The target was the PUA domain of tRNA-guanine(15) transglycosylase from Korarchaeum cryptofilum.

Target sequence: KGRVVVKGLFSDTVARGTTVFVKFVKEADPSIRPKSEVIVVNESDELLATGKAVLSGVEYHQYHPDHPFIIIRRHV

Starting nanobody, numbered sequentially rather than by an antibody scheme: QVQLQESGGGLVQAGGSLRLSCAASGSTSNILDYGWYRQAPGKQRELLASIDIGGYTEYADSVKDRFTISRDNAKNTVYLQINSLKPEDTAVYYCNSFVLIDRDYAKTYWGQGTQVTVSS

Predicted structure:
């Protein structure tokens, strides 16, 4: 199951349903593939949202910081 | 619609210090953070420091004991204090801002850069 950790600064923004941009990401499971479902958590491993990846977990950090990574489907 | 203007660069002898400024204007209310970068000729642009809207800072390991980022929210200005300068610090220094336009769109804005030249 794919897991994405967002930086604490951006946790509230993501919890409100905002797209997870590359800049927001602290780490991501390398097994994530485009179109896969992922869970999005904060640095304390608390669930913020679920969504769909648009990049892989190994390549996302090579994209521009303002590029979308996870499109949110449900959020807290 | 954010404009960024760097200033404070110049020629300085090794061991010296400079304070770089980055003034933001335009639609600044949705800026989520600022970053300072540098690029020497023939090299990739590198991130040096960032500061977010809550005041939290991060630094590249290579500069964390010599550079300090700070901001003045009232003036929409971010600063980079660069101390103990070495010839290797010679580069064009850029600031950028990360702006959330709406929930699905963000954009990074860059300044024009300010030259820092460190002579031995």
């Amino acid at each position: 199951k794919g897991r994405v950790v967002v930086k604490g600064l951006f946790s509230d923004t993501v919890a409100r349903g905002t797209t997870v941009f590359v800049k927001f990401v602290k780490e991501a499971d390398p097994s994530i593939r485009p179109k896969s479902e992922v869970i999005v958590v904060n640095e304390s491993d608390e669930l913020l949202a679920t969504g769909k990846a648009v990049l892989s977990g190994v390549e996302y950090h090579q994209y521009h910081p303002d590029h979308p990574f996870i499109i949110i489907r449900r959020h807290v | 619609q954010v404009q960024l203007q760097e200033s404070g660069g110049g020629l300085v002898q090794a061991g010296g210090s400079l304070r770089l400024s980055c003034a933001a204007s335009g639609s600044t209310s949705n800026i989520l953070d600022y970053g300072w970068y540098r690029q020497a000729p023939g090299k990739q642009r590198e991130l040096l420091a960032s500061i977010d809207i809550g005041g939290y800072t991060e630094y590249a390991d290579s500069v964390k004991d010599r550079f300090t980022i700070s901001r003045d929210n009232a003036k929409n200005t971010v600063y980079l204090q660069i101390n103990s300068l070495k010839p290797e610090d010679t580069a064009v220094y850029y600031c950028n801002s990360f702006v959330l336009i709406d929930r699905d769109y963000a954009k990074t804005y860059w300044g024009q850069g300010t030259q820092v030249t460190v002579s031995s």

All structures and binding outcomes here were predictions drawn from modelled interfaces, and none was measured.

The first step was F98S in the binder's CDR3, where the phenylalanine had rested against the target's F21, K23, F24 and D66. The change was predicted to impair binding severely, and the parent sequence was kept. The variant had no reliable pose, probably because a small polar serine could not cover the aromatic patch that the ring had filled.

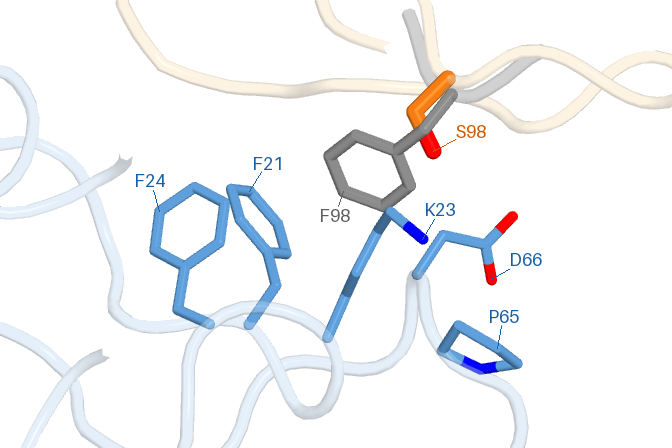
F98S laid onto the earlier pose near target F21, K23, F24 and D66, with the old side chain gray, the new one orange and target residues blue. Dashes in these pictures mark polar contacts in a single prediction; the text follows the consensus of the predictions, so the two can differ.

I53Y replaced a CDR2 residue that had no steady contact with the target. It seemed neutral for predicted binding and was not adopted. The tyrosine found no lasting partner either, although the binder's Y56 now leaned on target L9. Position 53 apparently lay outside the interface.

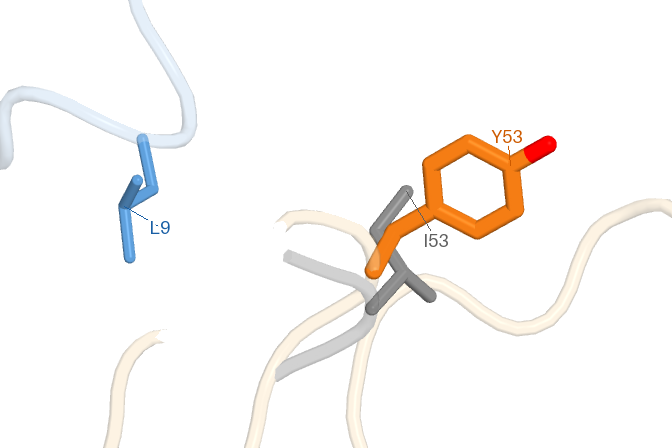
I53Y, shown with target L9.

D104G removed a CDR3 aspartate that had hydrogen-bonded to target T19. With it, the binder ranked far below the parent sequence in predicted binding, and the change was dropped. No convincing complex emerged. Glycine offers no side chain for contact and frees the backbone, so it may have left the loop too flexible.

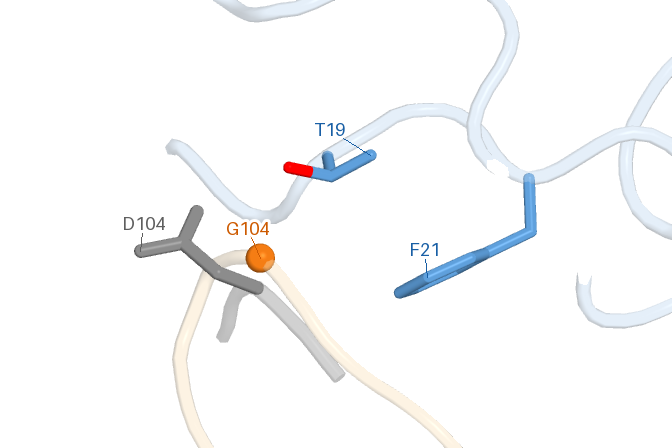
D104G beside target T19 and F21.

Next came R103L in CDR3, where the arginine had lain against target T18 and shared a backbone-to-backbone hydrogen bond with T19. Modelled binding worsened sharply, so the arginine stayed. The variant could not be placed with confidence. Leucine could in principle make the same backbone bond, so the contacts left the loss unexplained, though the position may have preferred a polar side chain.

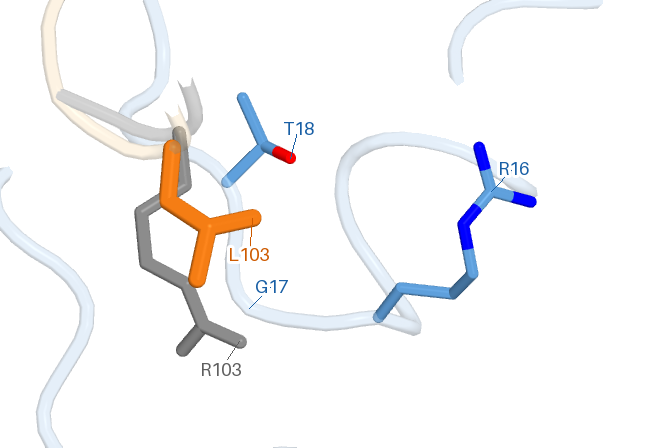
R103L near target R16, G17 and T18.

D52L altered a CDR2 aspartate that had sat against target L9. This binder was expected to hold the target far more loosely and was set aside. Its pose was uncertain. Pairing leucine with leucine looks natural, but the spot probably called for a compact polar group.

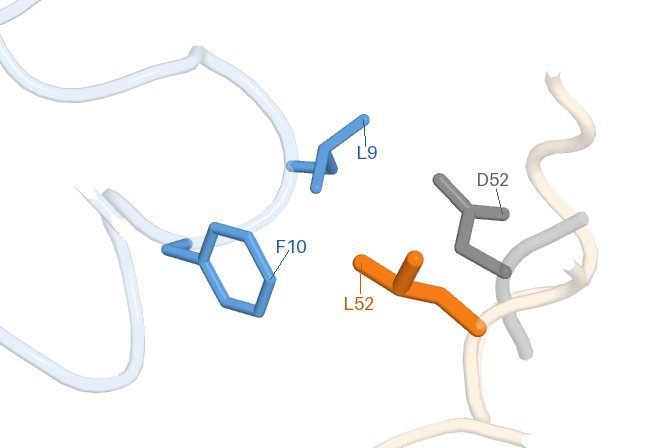
D52L next to target L9 and F10.

Y56R changed a CDR2 tyrosine with no steady target contact in the parent sequence. It improved predicted binding and was carried forward. The arginine only grazed target G8 and L9, too little contact to explain the gain clearly.

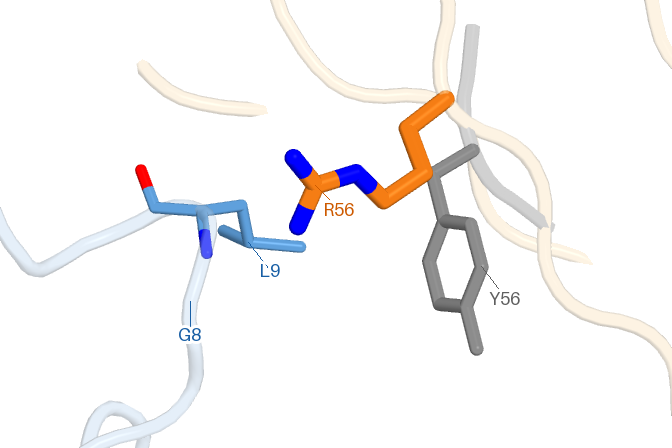
Y56R with target G8 and L9.

L100W enlarged a CDR3 leucine that had nestled against target T18 and F21. The change seemed to hurt modelled binding badly and was discarded. No dependable pose was found, perhaps because the broad, rigid indole sat awkwardly in a space suited to leucine.

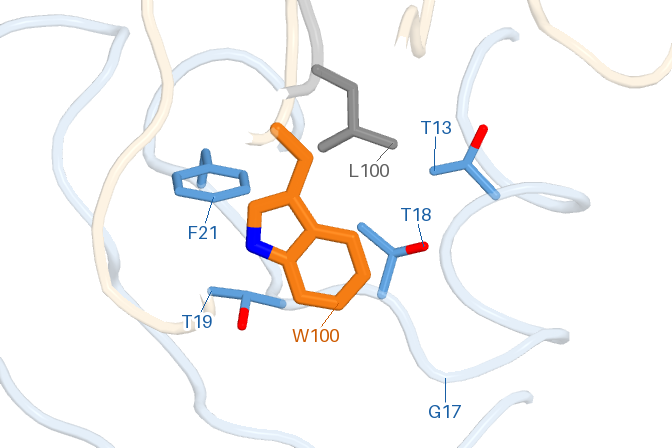
L100W among target T13, T18, T19 and F21.

The following step was G55D/D104Y/Y105R. In CDR2, G55 had made no steady contact, while in CDR3, D104 had hydrogen-bonded to target T19 and Y105 had brushed F21. The variant ranked above the parent sequence as a predicted binder, and all three changes were kept.

D55 still had no steady partner, and R105 brushed F21 much as the tyrosine had. Y104 gave up the hydrogen bond for light contacts with target T19, F21, P68 and I71, and the binder's R103 gained a hydrogen bond to the backbone of target G17. The ring's wider reach may have helped, but no single change could be credited.

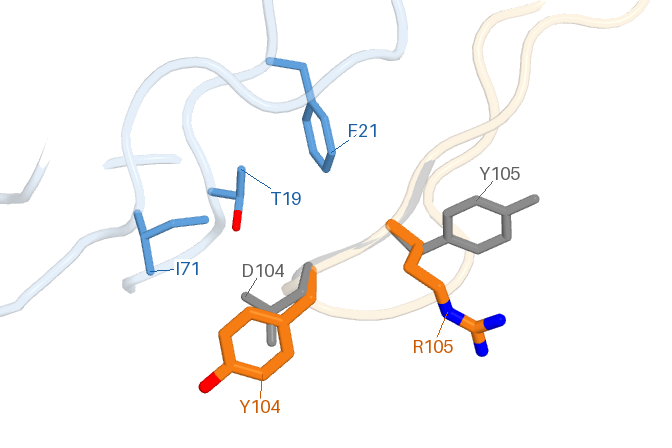
D104Y/Y105R near target T19, F21 and I71.

D52N exchanged the CDR2 aspartate lying against target L9 for its amide. Computed binding improved, and this became the parent sequence. N52 kept the packing and added a hydrogen bond to the L9 backbone. Elsewhere, the binder's R56 settled against target G8, Y104 settled against I71, and T108 gained a hydrogen bond to D66. Asparagine is about the size of aspartate but is uncharged and can donate a hydrogen bond, which probably suited this loop and was something leucine could not offer.

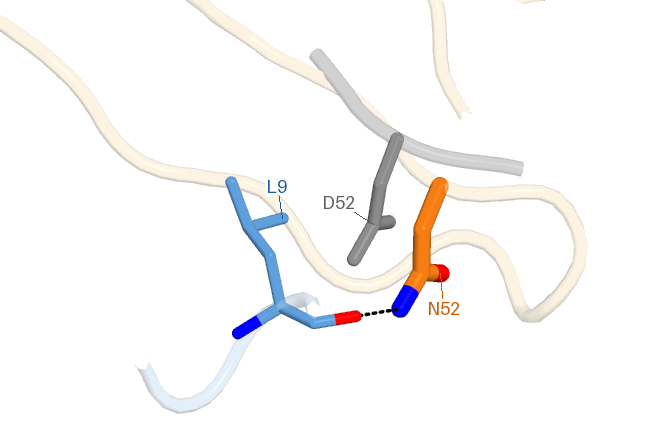
D52N beside target L9.

L32D/L100I/A106N changed three nonpolar contacts: L32 in CDR1 had touched target F24, while in CDR3, L100 had touched T18 and F21, and A106 had touched F21. The binder was predicted to grip the target much more weakly, and the parent sequence stood. No trustworthy pose remained. Placing polar groups against two phenylalanines was a plausible cause, though the altered branching at position 100 could also have mattered.

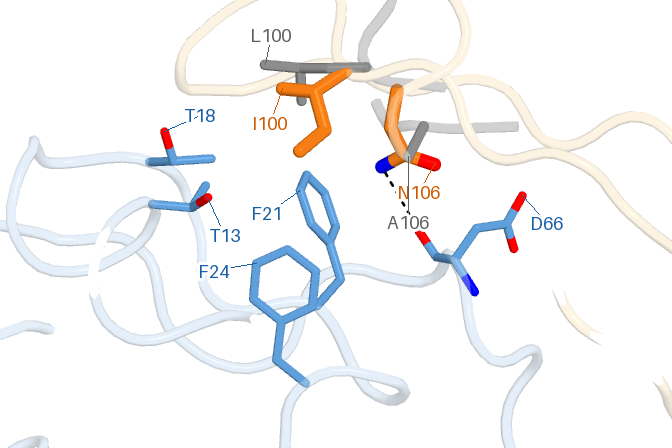
L100I/A106N with target T18, F21 and F24.

Y104P replaced the CDR3 ring that had rested on target I71. It greatly impaired predicted binding and was not retained. Proline did pack against target T19, P68 and I71, but the pose shifted, and the binder lost the contacts of L32 with F24, R56 with G8 and L100 with T18. Its constrained backbone probably reshaped the loop, buying local packing at the expense of the wider interface.

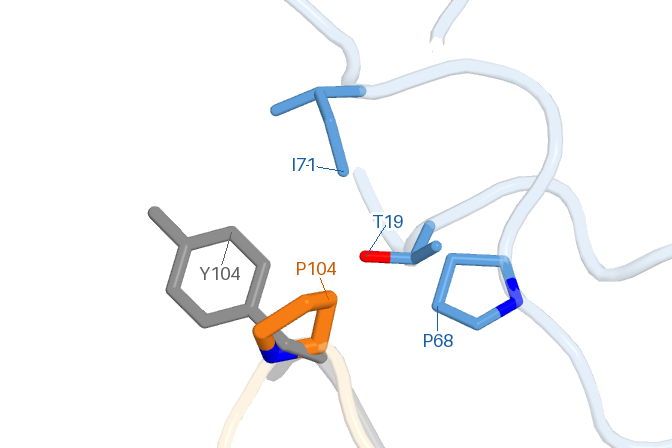
Y104P against target T19, P68 and I71.

In L32F/D33N/Y104K, the old CDR1 residues were L32, against target F24, and D33, against F10 and salt-bridged to K23. Y104 in CDR3 had lain on I71. The set appeared very harmful to modelled binding and was dropped. The complex could not be modelled with confidence. Asparagine cannot form a salt bridge, making D33N a reasonable suspect, but its effect was not separated from the other two.

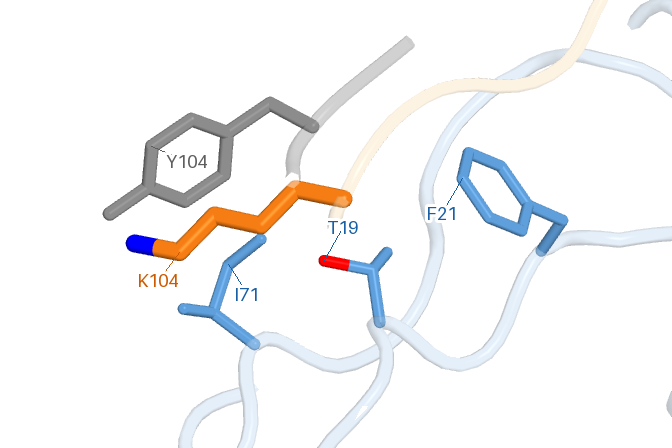
Y104K laid onto the earlier pose near target T19, F21 and I71.

R56H/E58Y/F98L spanned two loops. In CDR2, R56 had touched target G8 and L9, and E58 had touched L9 while lying near the like-charged E43. In CDR3, F98 had covered F21, K23, F24 and D66. The variant fell far behind the parent sequence in predicted binding and went no further. It had no well-defined pose. Losing the ring at 98 was a likely contributor, given the serine result, and any benefit from removing the charge at 58 was hidden.

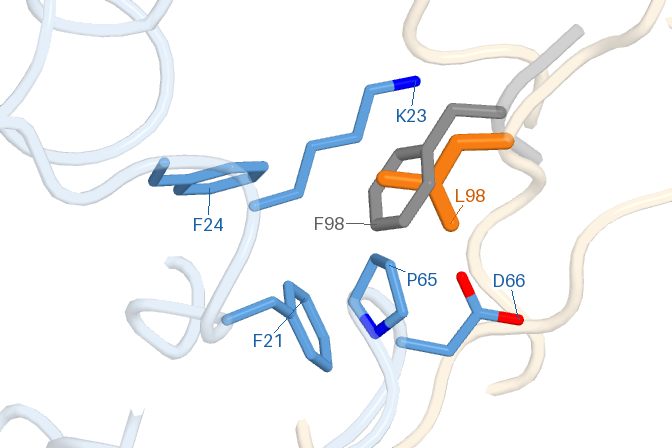
F98L beside target F21, K23, F24 and D66.

L32W/N52R/F98W enlarged a residue in each CDR. L32 had contacted target F24, N52 had packed on L9 and bonded to its backbone, and F98 had covered the patch around F21 and F24. Computed binding became much worse, so the parent sequence was kept.

The binder adopted a different pose, with W32 and R52 hydrogen-bonding to the backbone at the target's C-terminal end, around H75, and W98 lying against L47, T50, R74, H75 and V76. The larger side chains probably did not fit the original site together, and the new contacts evidently did not compensate.

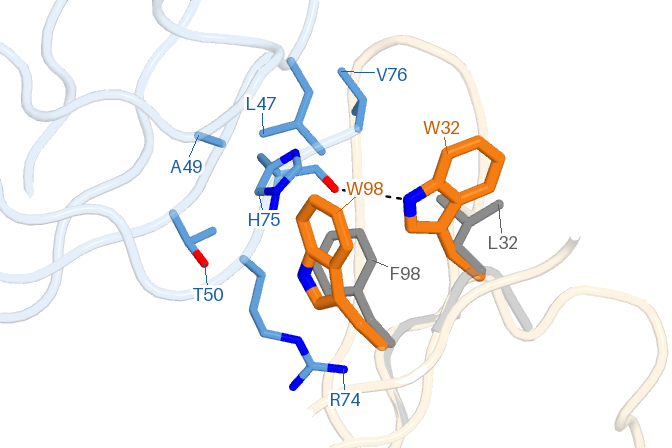
F98W/L32W near target L47, T50, R74, H75 and V76, with the old binder laid onto the new pose.

R56Y/T57S/Y104N came next. In CDR2, R56 had packed against target G8 and L9 and T57 had skimmed L9, while Y104 in CDR3 had rested on I71. This binder was expected to bind about as well as the parent sequence and did not replace it. Y56 and S57 preserved the old contacts, and N104 hydrogen-bonded to target T19, as the original aspartate had. That bond may have stood in for the packing on I71.

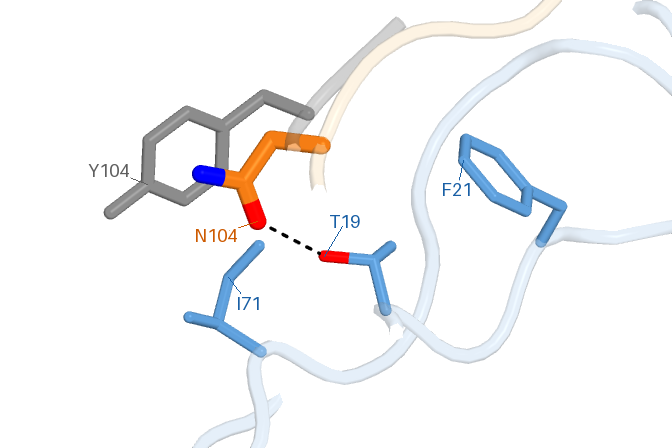
Y104N near target T19, F21 and I71.

R56Y was then made alone, at the CDR2 position touching target G8 and L9. It left predicted binding about where it was, and arginine was retained. Tyrosine packed against the same two residues. The earlier advantage of arginine therefore seemed to depend on the surrounding sequence, and here either side chain could serve.

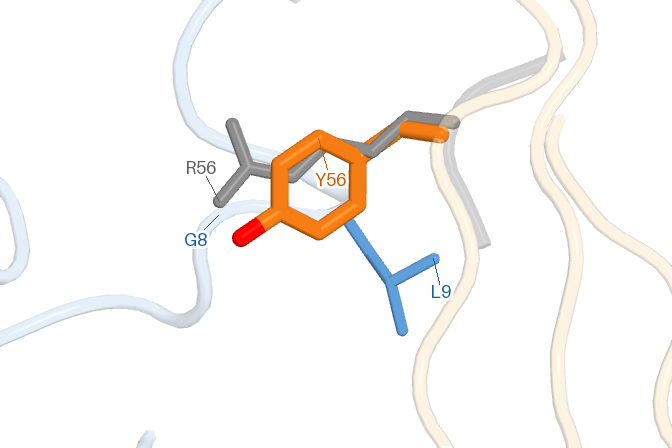
R56Y with target G8 and L9.

L32T/E58G/Y104T shortened three side chains: L32 in CDR1 had touched target F24, E58 in CDR2 had touched L9 close to E43, and Y104 in CDR3 had touched I71. The combination seemed to cost a great deal of modelled binding and was abandoned. T32 only grazed target F10, G58 had no steady contact, and T104 just reached T19, F21 and P68. Thinner packing across all three loops probably outweighed any relief of charge repulsion.

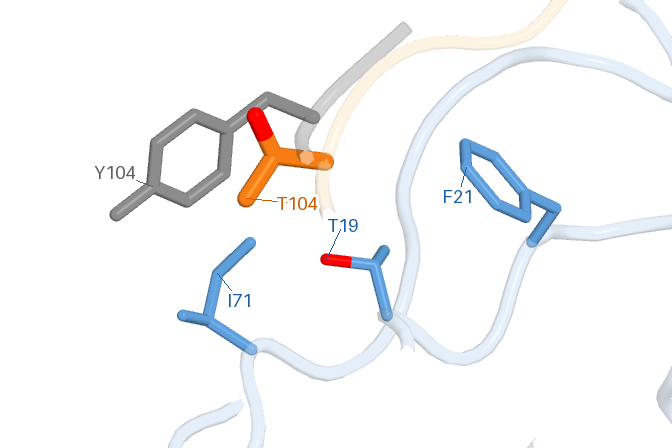
Y104T near target T19, F21 and I71.

I53T/R103E paired a CDR2 position without steady contact with the CDR3 arginine, which by then hydrogen-bonded through its backbone to target T19 and also bonded to the backbone of I72. The variant ranked above the parent sequence in predicted binding, and both changes were carried forward. T53 stayed clear of the target, while E103 kept the T19 bond and lost the one to I72. These contacts did not explain the gain, and neither change was tested alone. Position 103 evidently did not need a positive charge.

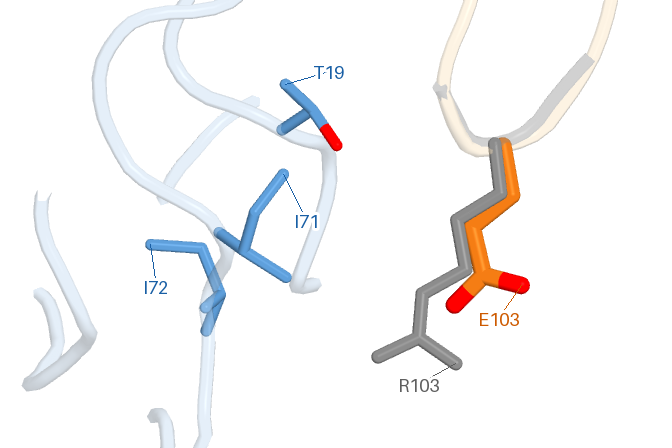
R103E with target T19, I71 and I72.

S50D/L100W/Y104H changed S50 in CDR2, which had sat against target L9, along with L100 and Y104 in CDR3, which had packed on T18 and F21 and on I71, respectively. The binder was predicted to attach far more loosely, and the parent sequence remained. All three new residues kept the old partners, so the contacts alone did not account for the drop. L100W had already fared badly by itself, and a charge against the nonpolar L9 may have added to the cost.

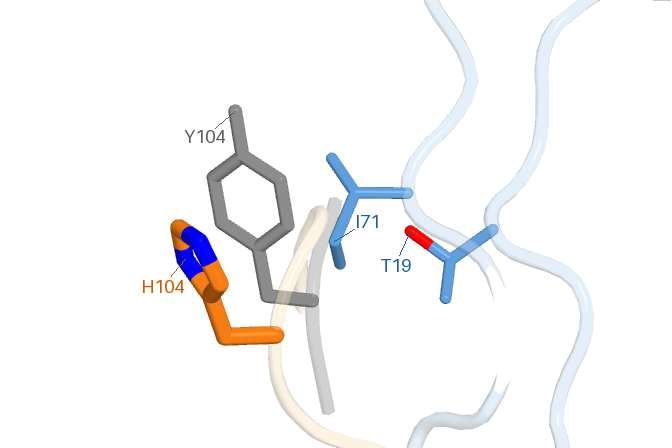
Y104H beside target T19 and I71.

The best design overall was the one reached with I53T/R103E. It carried D52N/I53T/G55D/Y56R/R103E/D104Y/Y105R relative to the start, ranked far above it in predicted binding, and had a confidently modelled interface.

Final sequence: QVQLQESGGGLVQAGGSLRLSCAASGSTSNILDYGWYRQAPGKQRELLASINTGDRTEYADSVKDRFTISRDNAKNTVYLQINSLKPEDTAVYYCNSFVLIDEYRAKTYWGQGTQVTVSS

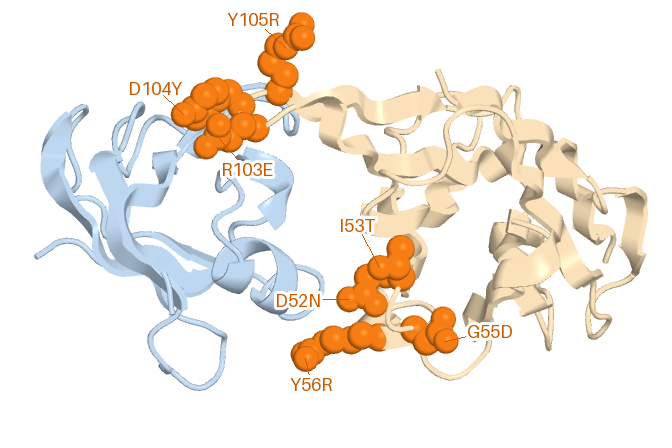
The final complex, with the target pale blue, the binder pale orange and side chains that differ from the start as orange spheres.

The predictions favored a binder that covered the target's F21 and F24 with closely fitted nonpolar side chains. Phenylalanine at binder position 98 and leucine at 100 had the most direct support. L32, A106 and the D33 salt bridge to target K23 also looked worth keeping, although they were changed only in combinations. T108 held target D66 through hydrogen bonds.

At the target's L9 loop, the models preferred a small, neutral hydrogen-bond donor at binder position 52, with S50, E58 and either arginine or tyrosine at 56 packed around it. Near target T19, they favored a backbone hydrogen bond from a polar residue at 103, followed at 104 by tyrosine on target I71 or possibly asparagine bonding to T19. Position 53 tolerated variety.

The single changes that the predictions argued against were serine at 98, tryptophan at 100, leucine at 52 or 103, and glycine or proline at 104. They also disfavored enlarging or trimming several contact residues at once.